This site on a zinc finger CGNR domain-containing protein from Tsukamurella poses a problem of mixed chemistry. Its helices present aromatic rings beside small and basic side chains, while its loops place arginines and aspartates close together. A binder has to cover the nonpolar surface and also accommodate charges of both signs.

The target sequence is: MFSYDTKSALASAAELVNTAPDATTGRLERLPDEAALRDFVARWGWTGPIPIRPDELDRVYAVRALLRELWDSAADEARAVSLINRMLREAHVLPQLARHDDWPYHLHGWSDETPIAERFLAEPAMGLVDMVRADALDRLRVCSAPDCAGVLVDFTRNSSRRYCDDGCNNRLNVAAYRARRA

The starting binder is a nanobody (VHH) of 126 residues: QVQLQESGGGLVQAGGSLRLSCAASERTLDEYAVGWFRQGPGKEREFAAAITDDGDIAYYADSVKGRFTISRDNDKNTVYLQMNSLKPDDTAVYYCAAVRYVFPGGLRRPESYDYWGQGTQVTVSS

A model of the two together, with the target as the first chain:
């Protein structure tokens, strides 16, 4: 069973991938500027300082692309592990025991001074180590909706999640209803 | 899509207790963290409590800590807020909300939640 930290880190990575203009049909770039990046970060509820360097958005785009490549390679374990090891190196992961809010002490891959792009690399990389060790890379998926390239992580007990959000699931239910009536 | 319905609100005297329930009708809540928020008369909506998808971790606002307990029963597809030692200041409309995952700091923020119930009124008389 994966910790909430692992689940939230991988969910945030999936959501970051899904901000790209070609992740889902008809979507525009959801991170067009620093203000959008700040809003995205705020929705995830990072605690403490949130350093954003002047060119941080370009670095976030590079991380997003690397995460996309990982999702696309999840069925190829050797390739996925190679990408995960690259993420660990590039984030300069230095695990720390840390405590914040009411959580017990736990491992962090970053400090208060770590810029956002490196956090989006470090947090998922640590969670992906857990996924590889649990033989669970098959839970990294591309959305099953035919018009969507969005990504997801399936943490359901029965390994049953196939859509990146409820909107994609709802569109398929409407399509199935219409097909039965045709 | 997740449709949430709160129940269990009502009128109670100060010092009394109520238990609120948040249920989903067609989709299991076991994929979701759940938060309770409240909005008193003339006030902004504020965080009360939240619980992770598996129930391992719960968070509370300082104003309710020690008096409120959030819990979940995934077999009944329901999240509960047990409210003890109620005060007139606890009078509010209480909303449950759900989100798959955010970082723990995000569980306190209404903006982090994707699905919201309609609310249930709790009134605490002096």
């Amino acid at each position: 069973m994966f910790s909430y930290d692992t689940k939230s880190a991988l969910a945030s990575a999936a959501e970051l991938v899904n901000t790209a203009p070609d992740a889902t049909t008809g979507r525009l770039e959801r991170l067009p500027d620093e203000a959008a990046l700040r809003d995205f970060v705020a929705r995830w509820g990072w605690t403490g300082p949130i350093p954003i360097r002047p060119d941080e958005l370009d670095r976030v785009y590079a991380v997003r692309a690397l995460l996309r490549e990982l999702w696309d390679s999840a069925a190829d374990e050797a390739r996925a592990v190679s990408l995960i090891n690259r993420m660990l190196r590039e984030a300069h992961v230095l695990p720390q025991l840390a405590r914040h809010d009411d959580w017990p002490y736990h491992l962090h891959g970053w400090s208060d001074e770590t810029p956002i792009a490196e956090r989006f690399l470090a947090e998922p990389a640590m969670g992906l180590v857990d996924m590889v060790r649990a033989d669970a890379l098959d839970r990294l998926r591309v959305c099953s909706a035919p018009d969507c390239a969005g990504v997801l992580v399936d943490f359901t007990r029965n390994s049953s999640r196939r859509y990146c959000d409820d909107g994609c699931n709802n569109r398929l239910n409407v399509a199935a209803y219409r097909a039965r009536r045709a | 899509q997740v449709q949430l319905q709160e129940s269990g609100g009502g009128l109670v005297q100060a010092g009394g207790s109520l238990r609120l329930s948040c249920a989903a009708s067609e989709r299991t809540l076991d994929e979701y963290a759940v938060g309770w928020f409240r909005q008193g008369p003339g006030k902004e909506r504020e965080f009360a409590a939240a619980i992770t998808d598996d129930g391992d971790i719960a968070y509370y606002a300082d104003s309710v800590k020690g008096r409120f307990t959030i819990s979940r029963d995934n077999d009944k597809n329901t999240v509960y807020l047990q409210m003890n030692s109620l005060k007139p200041d606890d009078t509010a409309v209480y909303y449950c909300a759900a989100v798959r995952y955010v970082f723990p700091g995000g569980l306190r923020r209404p903006e982090s939640y994707d699905y919201w119930g309609q609310g249930t009124q709790v009134t605490v008389s002096s």

Residues are numbered sequentially along each chain, not by an antibody scheme. All structures and effects described here come from computation, and none is an experimental measurement. Each mutant is made from and compared with the parent, the best design up to that point.

In the starting complex, binder CDR3 residues Tyr101, Val102 and Phe103 lie against the helical surface around target Tyr4 and Trp44. Binder Asp53 forms a salt bridge with target Lys7, and binder Arg27 forms another with target Asp166.

## Mutant 1: R100K

What R100K does to predicted binding is leave it essentially as is. Arg100 in CDR3 rests against target Arg161, a contact that brings two positive charges together. Lys100 gives this up and only grazes target Tyr4, and the binder also loses hydrogen bonds from Ser112 and Tyr115. Relief of the repulsion may offset these losses. The starting design remains the parent.

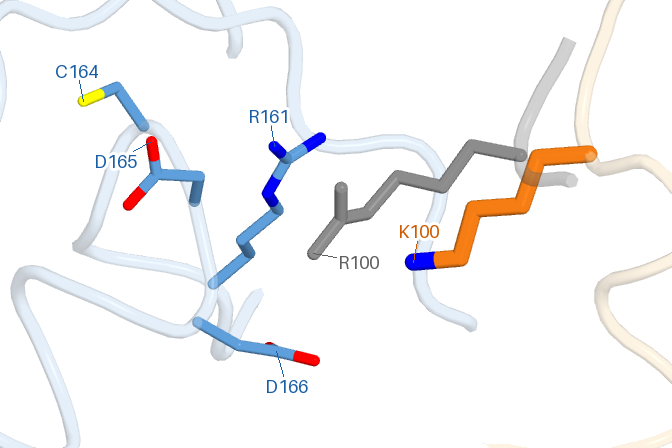
R100K near target Arg161, Asp165 and Asp166, with the old side chain in gray, the new one in orange and target residues in blue. Only one of the repeated predictions is pictured each time, with dashes for its possible hydrogen bonds; some don't hold up in repeat predictions, and the text doesn't count them.

## Mutant 2: D53S and R100K

For predicted binding to the target, D53S combined with R100K is very harmful. Asp53 in CDR2 pairs with target Lys7, whereas the uncharged Ser53 makes only glancing contact with target Tyr4. Lys100 here stays near target Arg161 and forms a salt bridge with target Asp166. Because R100K alone is neutral, the loss of the charge pair at Lys7 is the likely cause. Neither mutation is kept.

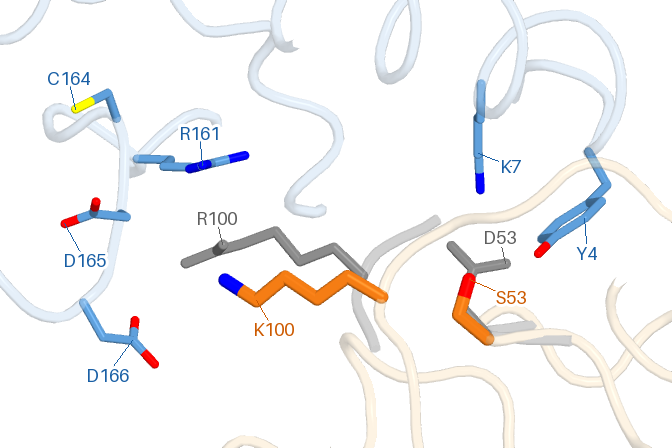
D53S and R100K, shown with target Tyr4, Lys7, Arg161 and Asp166.

## Mutant 3: P104I

With P104I in place, modelled binding to the target is stronger than for the parent. Pro104 in CDR3 contacts target Trp103 alone, while Ile104 lies against both Trp103 and Tyr4. The branched hydrocarbon side chain appears well suited to the space between these two aromatic residues. Binder Arg108 also gains a salt bridge with target Asp101, although binder Asp62 now approaches the like charge of target Asp102. P104I is carried forward.

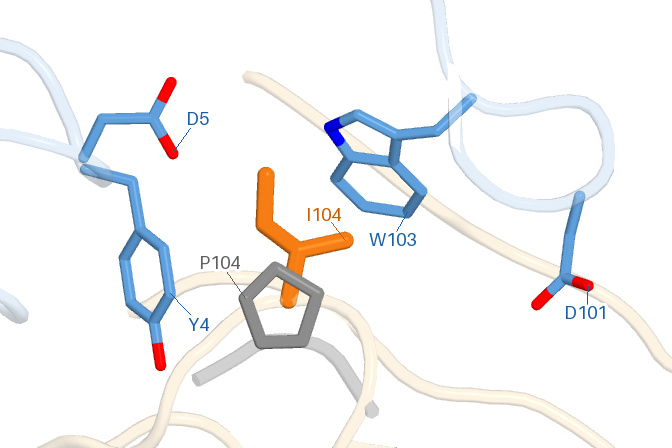
P104I among target Tyr4, Asp5, Asp101 and Trp103.

## Mutant 4: R27K and R109E

What R27K and R109E together do to predicted binding is weaken it. Arg27 in CDR1 forms a salt bridge with target Asp166, and Arg109 in CDR3 lightly touches target Ala42 and Gly45. Neither replacement holds a stable contact. The salt bridge that binder Arg100 makes with Asp166 in the parent also disappears.

Lysine is shorter than arginine, and a glutamate may be poorly suited to the backbone carbonyls at the end of a target helix. Either could contribute, and the pair is dropped.

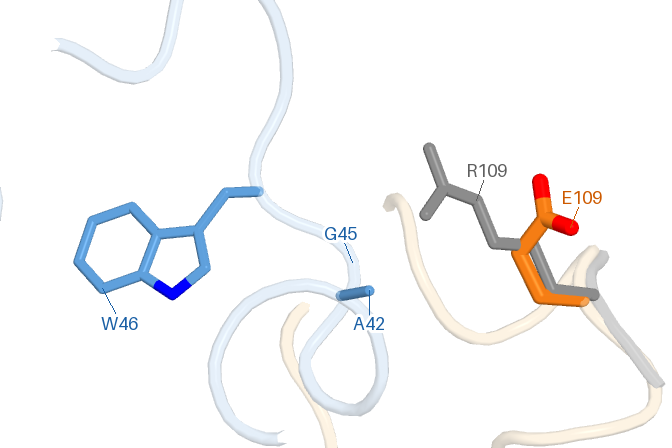
R109E, one of the two mutations, beside target Ala42, Gly45 and Trp46.

## Mutant 5: S112N

For computed binding to the target, S112N is harmful. Ser112 in CDR3 only brushes target Arg43 in the parent. Asn112 donates or accepts a hydrogen bond at the backbone of that residue, and binder Phe103 gains contact with target Ala9. These added contacts do not explain the decline, though the larger amide may fit less comfortably than serine. Ser112 is retained.

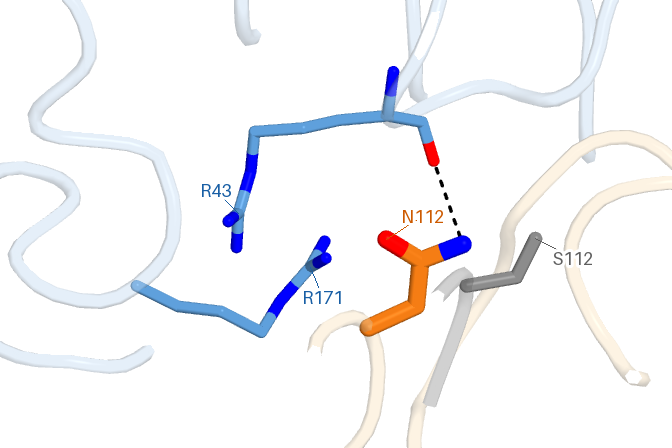
S112N with target Arg43 and Arg171.

## Mutant 6: V102L and S112E

With V102L and S112E in place, predicted binding is much weaker than for the parent. Val102 in CDR3 lies against target Trp44 and hydrogen bonds through its backbone to target Tyr4, while Ser112 sits at the edge of target Arg43. The mutant has no reliably modelled position on the target, so its contacts cannot be read. Both side chains grow and one acquires a charge, but this mutant cannot separate their effects. Both mutations are discarded.

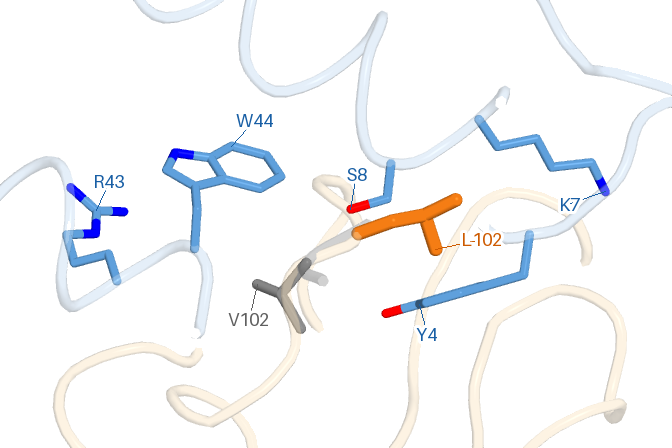
V102L, one of the two mutations, with target Tyr4, Lys7, Ser8, Arg43 and Trp44.

## Mutant 7: V102M

What V102M does to modelled binding is weaken it. Met102 keeps the backbone hydrogen bond to target Tyr4 and the contact with target Trp44, and it extends to target Arg43. Its neighbors fare less well: binder Phe103 loses its backbone hydrogen bond with Trp44, and binder Tyr101 loses contact with target Ser8. The longer side chain probably displaces the loop from a site that valine already fills. Val102 stays.

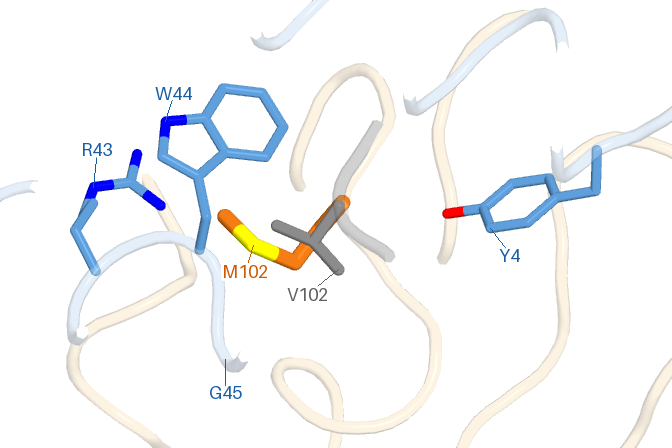
V102M beside target Tyr4, Arg43, Trp44 and Gly45.

## Mutant 8: L107I

For predicted binding to the target, L107I is detrimental. Leu107 in CDR3 makes marginal contact with target Tyr4 and Trp103, and Ile107 makes none that persists. Elsewhere, binder Arg100 switches from target Asp166 to Asp165, binder Tyr115 loses its hydrogen bond to Asp166, and binder Phe103 leaves target Gly45. Such scattered changes suggest that branching closer to the backbone alters the shape of CDR3. The mutation is not kept.

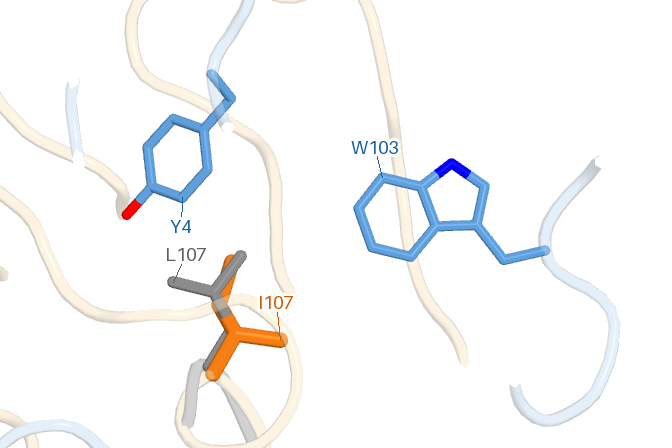
L107I near target Tyr4 and Trp103.

## Mutant 9: S112E

With S112E alone in place, computed binding is far weaker than for the parent. A glutamate might be expected to pair with target Arg43, which Ser112 just reaches, yet the complex can no longer be modelled with confidence. Together with S112N, this suggests that the position favors a small side chain. S112E is also sufficient to account for the outcome of mutant 6, which leaves the effect of V102L unknown. The parent is unchanged.

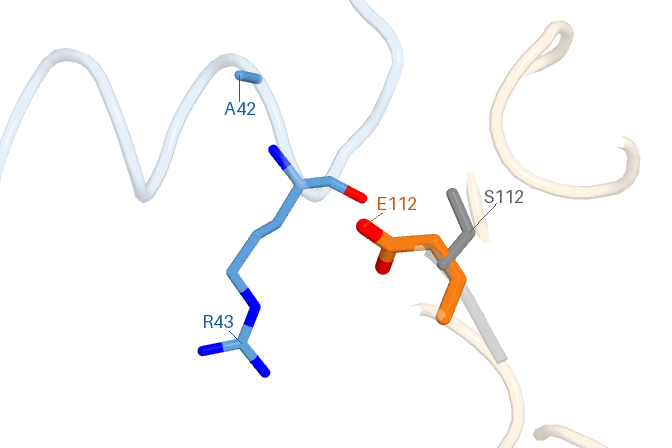
S112E next to target Ala42 and Arg43.

## Mutant 10: F103Y

What F103Y does to predicted binding is reduce it. Phe103 in CDR3 contacts target Ser8, Ser12, Trp44, Gly45 and Trp46. Tyr103 keeps the backbone hydrogen bond with Trp44 and adds hydrogen bonds to target Ser12, Trp46 and Glu123, but shifts away from Ser8 and Gly45 toward Ala9. The new bonds may not repay the cost of removing water from the hydroxyl and its partners, although the contacts alone do not settle this. F103Y is set aside.

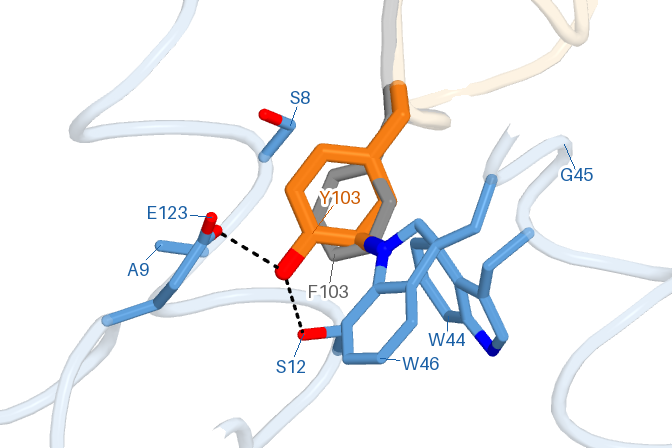
F103Y among target Ser8, Ala9, Ser12, Trp44, Trp46 and Glu123.

## Mutant 11: R27N

For modelled binding to the target, R27N is inconsequential. Asn27 loses the salt bridge of Arg27 with target Asp166 and finds no lasting partner. In possible compensation, the backbone of binder Gln1 hydrogen bonds to Asp166, and binder Asp30 pairs with target Arg157. The Arg27 bridge thus seems replaceable, which hints that R109E contributes to the decline in mutant 4, although neither of those mutations is tested alone. The parent keeps Arg27.

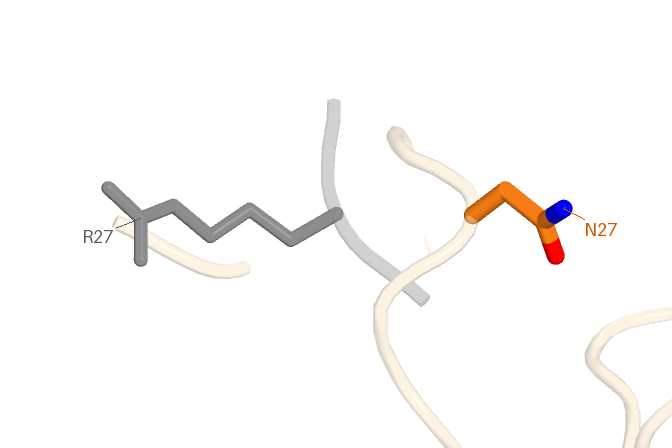
R27N, with the old binder laid onto the new pose and no target residue close enough to be drawn.

## Mutant 12: R100L

With R100L in place, predicted binding is weaker than for the parent. In this parent, Arg100 both rests against target Arg161 and pairs with target Asp166. Leu100 removes the repulsion, but it cannot form the salt bridge and scarcely reaches Arg161. The bridges from binder Asp54 to target Lys7 and from binder Arg108 to target Asp101 are also lost. Since lysine is tolerated in the starting design, a long, positive side chain appears useful here despite the neighboring arginine. Arg100 remains.

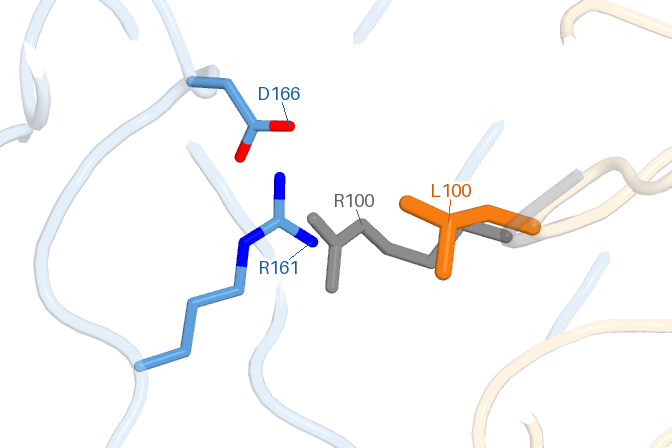
R100L with target Arg161 and Asp166.

## Mutant 13: E31D

What E31D does to computed binding is strengthen it. Glu31 and Asp31 in CDR1 both contact target Thr156, so the visible gains lie elsewhere. Binder Asp30 now lies against target Arg157 and forms a salt bridge with it, as does framework Asp75 from the binder. The unfavorable approach of binder Asp62 to target Asp102 disappears. The shorter side chain plausibly lets this acidic part of the binder settle closer to Arg157. E31D joins P104I in the parent.

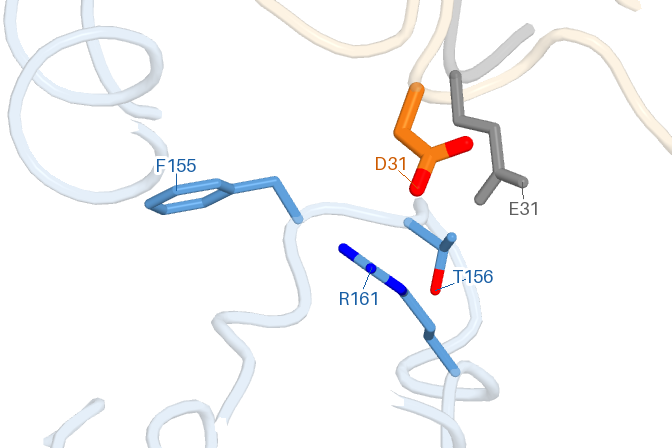
E31D near target Phe155, Thr156 and Arg161.

## Mutant 14: Y101F

For predicted binding to the target, Y101F is unfavorable. Tyr101 in CDR3 is surrounded by target Tyr4, Lys7, Ser8, Ala11 and Phe155, and Phe101 contacts the same residues. The only interaction lost is a hydrogen bond from binder Tyr59 to target Asp101, away from the mutation. The contacts therefore offer little explanation for the effect of removing the hydroxyl. The parent stays as it is.

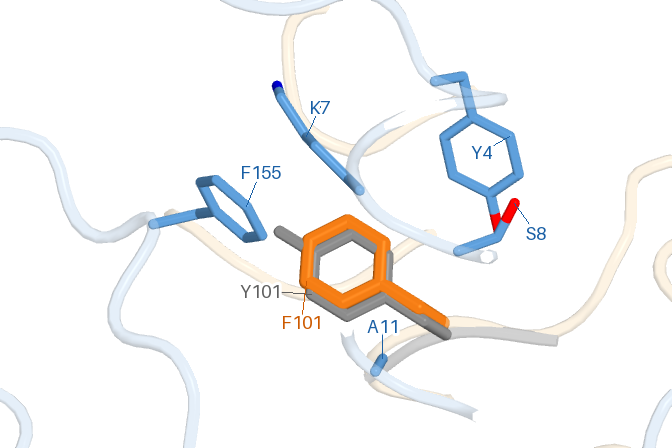
Y101F surrounded by target Tyr4, Lys7, Ser8, Ala11 and Phe155.

## Mutant 15: Y101F and F103P

With Y101F and F103P in place, modelled binding is stronger than for the parent. Phe101 keeps the ring contacts with target Tyr4, Lys7, Ala11 and Phe155, and now meets target Ser8 through a backbone hydrogen bond. Pro103 still touches target Trp44 but gives up the other contacts of Phe103, including the backbone hydrogen bond. Binder Val102 and Ser112 both engage target Arg43, while the salt bridges from binder Lys65 and Arg100 are lost.

Because Y101F alone is unfavorable, the gain depends on F103P, either by itself or in cooperation with Phe101. Proline restricts the backbone and may hold the loop in a shape that seats its neighbors better. Both mutations are carried forward.

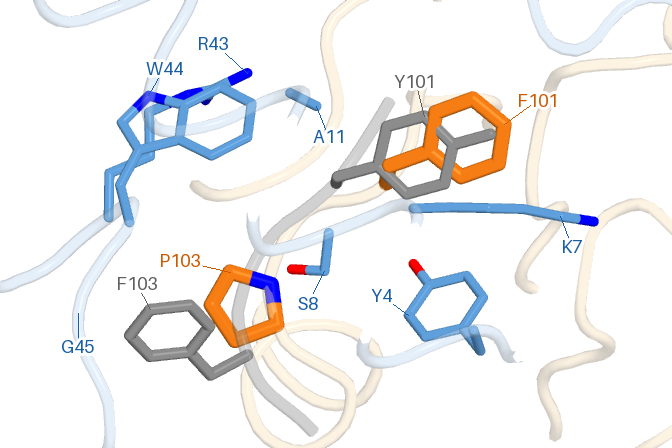
Y101F and F103P with target Tyr4, Lys7, Ser8, Ala11, Arg43 and Trp44.

## Mutant 16: Y32N

Y32N leaves predicted binding about where it is. Neither Tyr32 nor Asn32 in CDR1 has a consistent contact with the target. Binder Asp31 moves away from the like charge of target Asp154, and binder Val102 loses contact with target Arg43, two changes that may cancel. The mutation is not adopted.

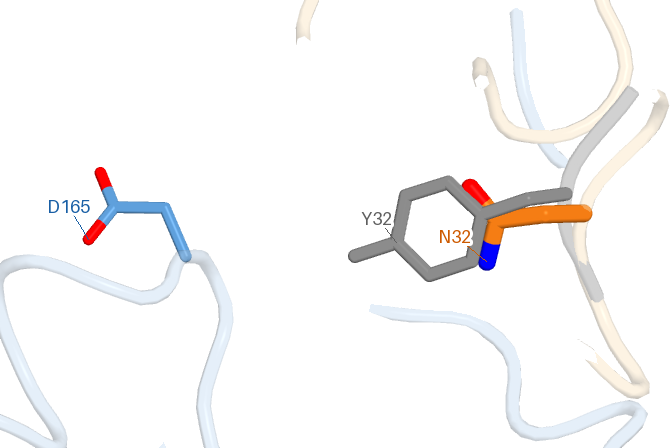
Y32N with target Asp165.

## Mutant 17: V102W

For computed binding to the target, V102W is severely harmful. Val102 fits against target Arg43 and Trp44 while its backbone bonds to target Tyr4. With Trp102, no dependable arrangement of the complex emerges. As with methionine, the likely difficulty is too much bulk in a confined space. Val102 is retained.

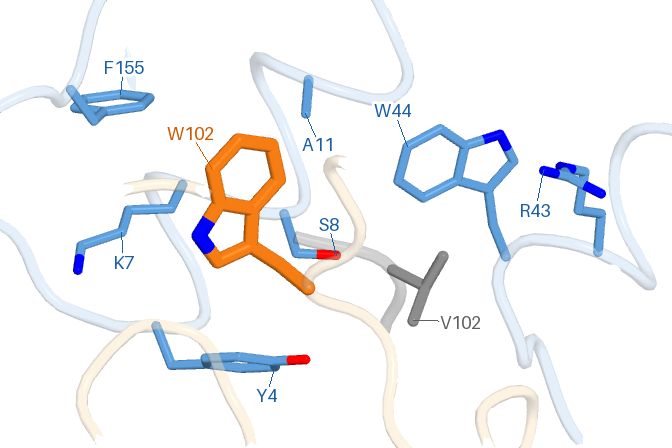
V102W with target Tyr4, Lys7, Ser8, Arg43, Trp44 and Phe155.

## The resulting design

The best design overall is mutant 15, which carries E31D, Y101F, F103P and P104I. It is predicted to bind far better than the starting nanobody, and its interface is modelled with confidence.

Its sequence is: QVQLQESGGGLVQAGGSLRLSCAASERTLDDYAVGWFRQGPGKEREFAAAITDDGDIAYYADSVKGRFTISRDNDKNTVYLQMNSLKPDDTAVYYCAAVRFVPIGGLRRPESYDYWGQGTQVTVSS

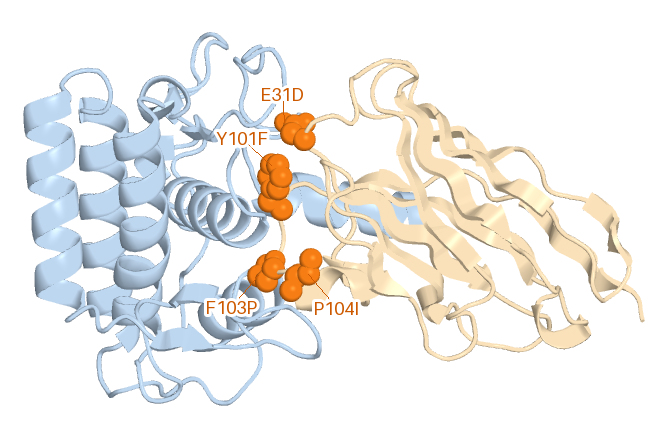
The whole final complex, with the target in pale blue, the binder in pale orange and the side chains that differ from the start as orange spheres.

## What the target wants from a binder

The predictions favor a compact, nonpolar CDR3 segment over target Tyr4 and Trp44. This means an aromatic ring at binder position 101, a small valine at 102, proline at 103 and isoleucine at 104, with phenylalanine at 101 favored only alongside Pro103. Leu107 and a small Ser112 appear to support this arrangement.

Around that core, the models favor acidic binder residues facing the target's basic ones: Asp53 and Asp54 at Lys7, Asp30 and Asp75 at Arg157, and Asp114 at Arg43. Binder position 31 prefers the shorter aspartate and position 100 a long, positive side chain, while positions 27 and 32 tolerate asparagine.

The predictions argue against methionine or tryptophan at binder position 102, tyrosine at 103, isoleucine at 107, asparagine or glutamate at 112, and removal of the charge at 53 or 100. Added hydrogen bonds alone do not ensure better predicted binding at this site, where the fit of the loop seems to matter more.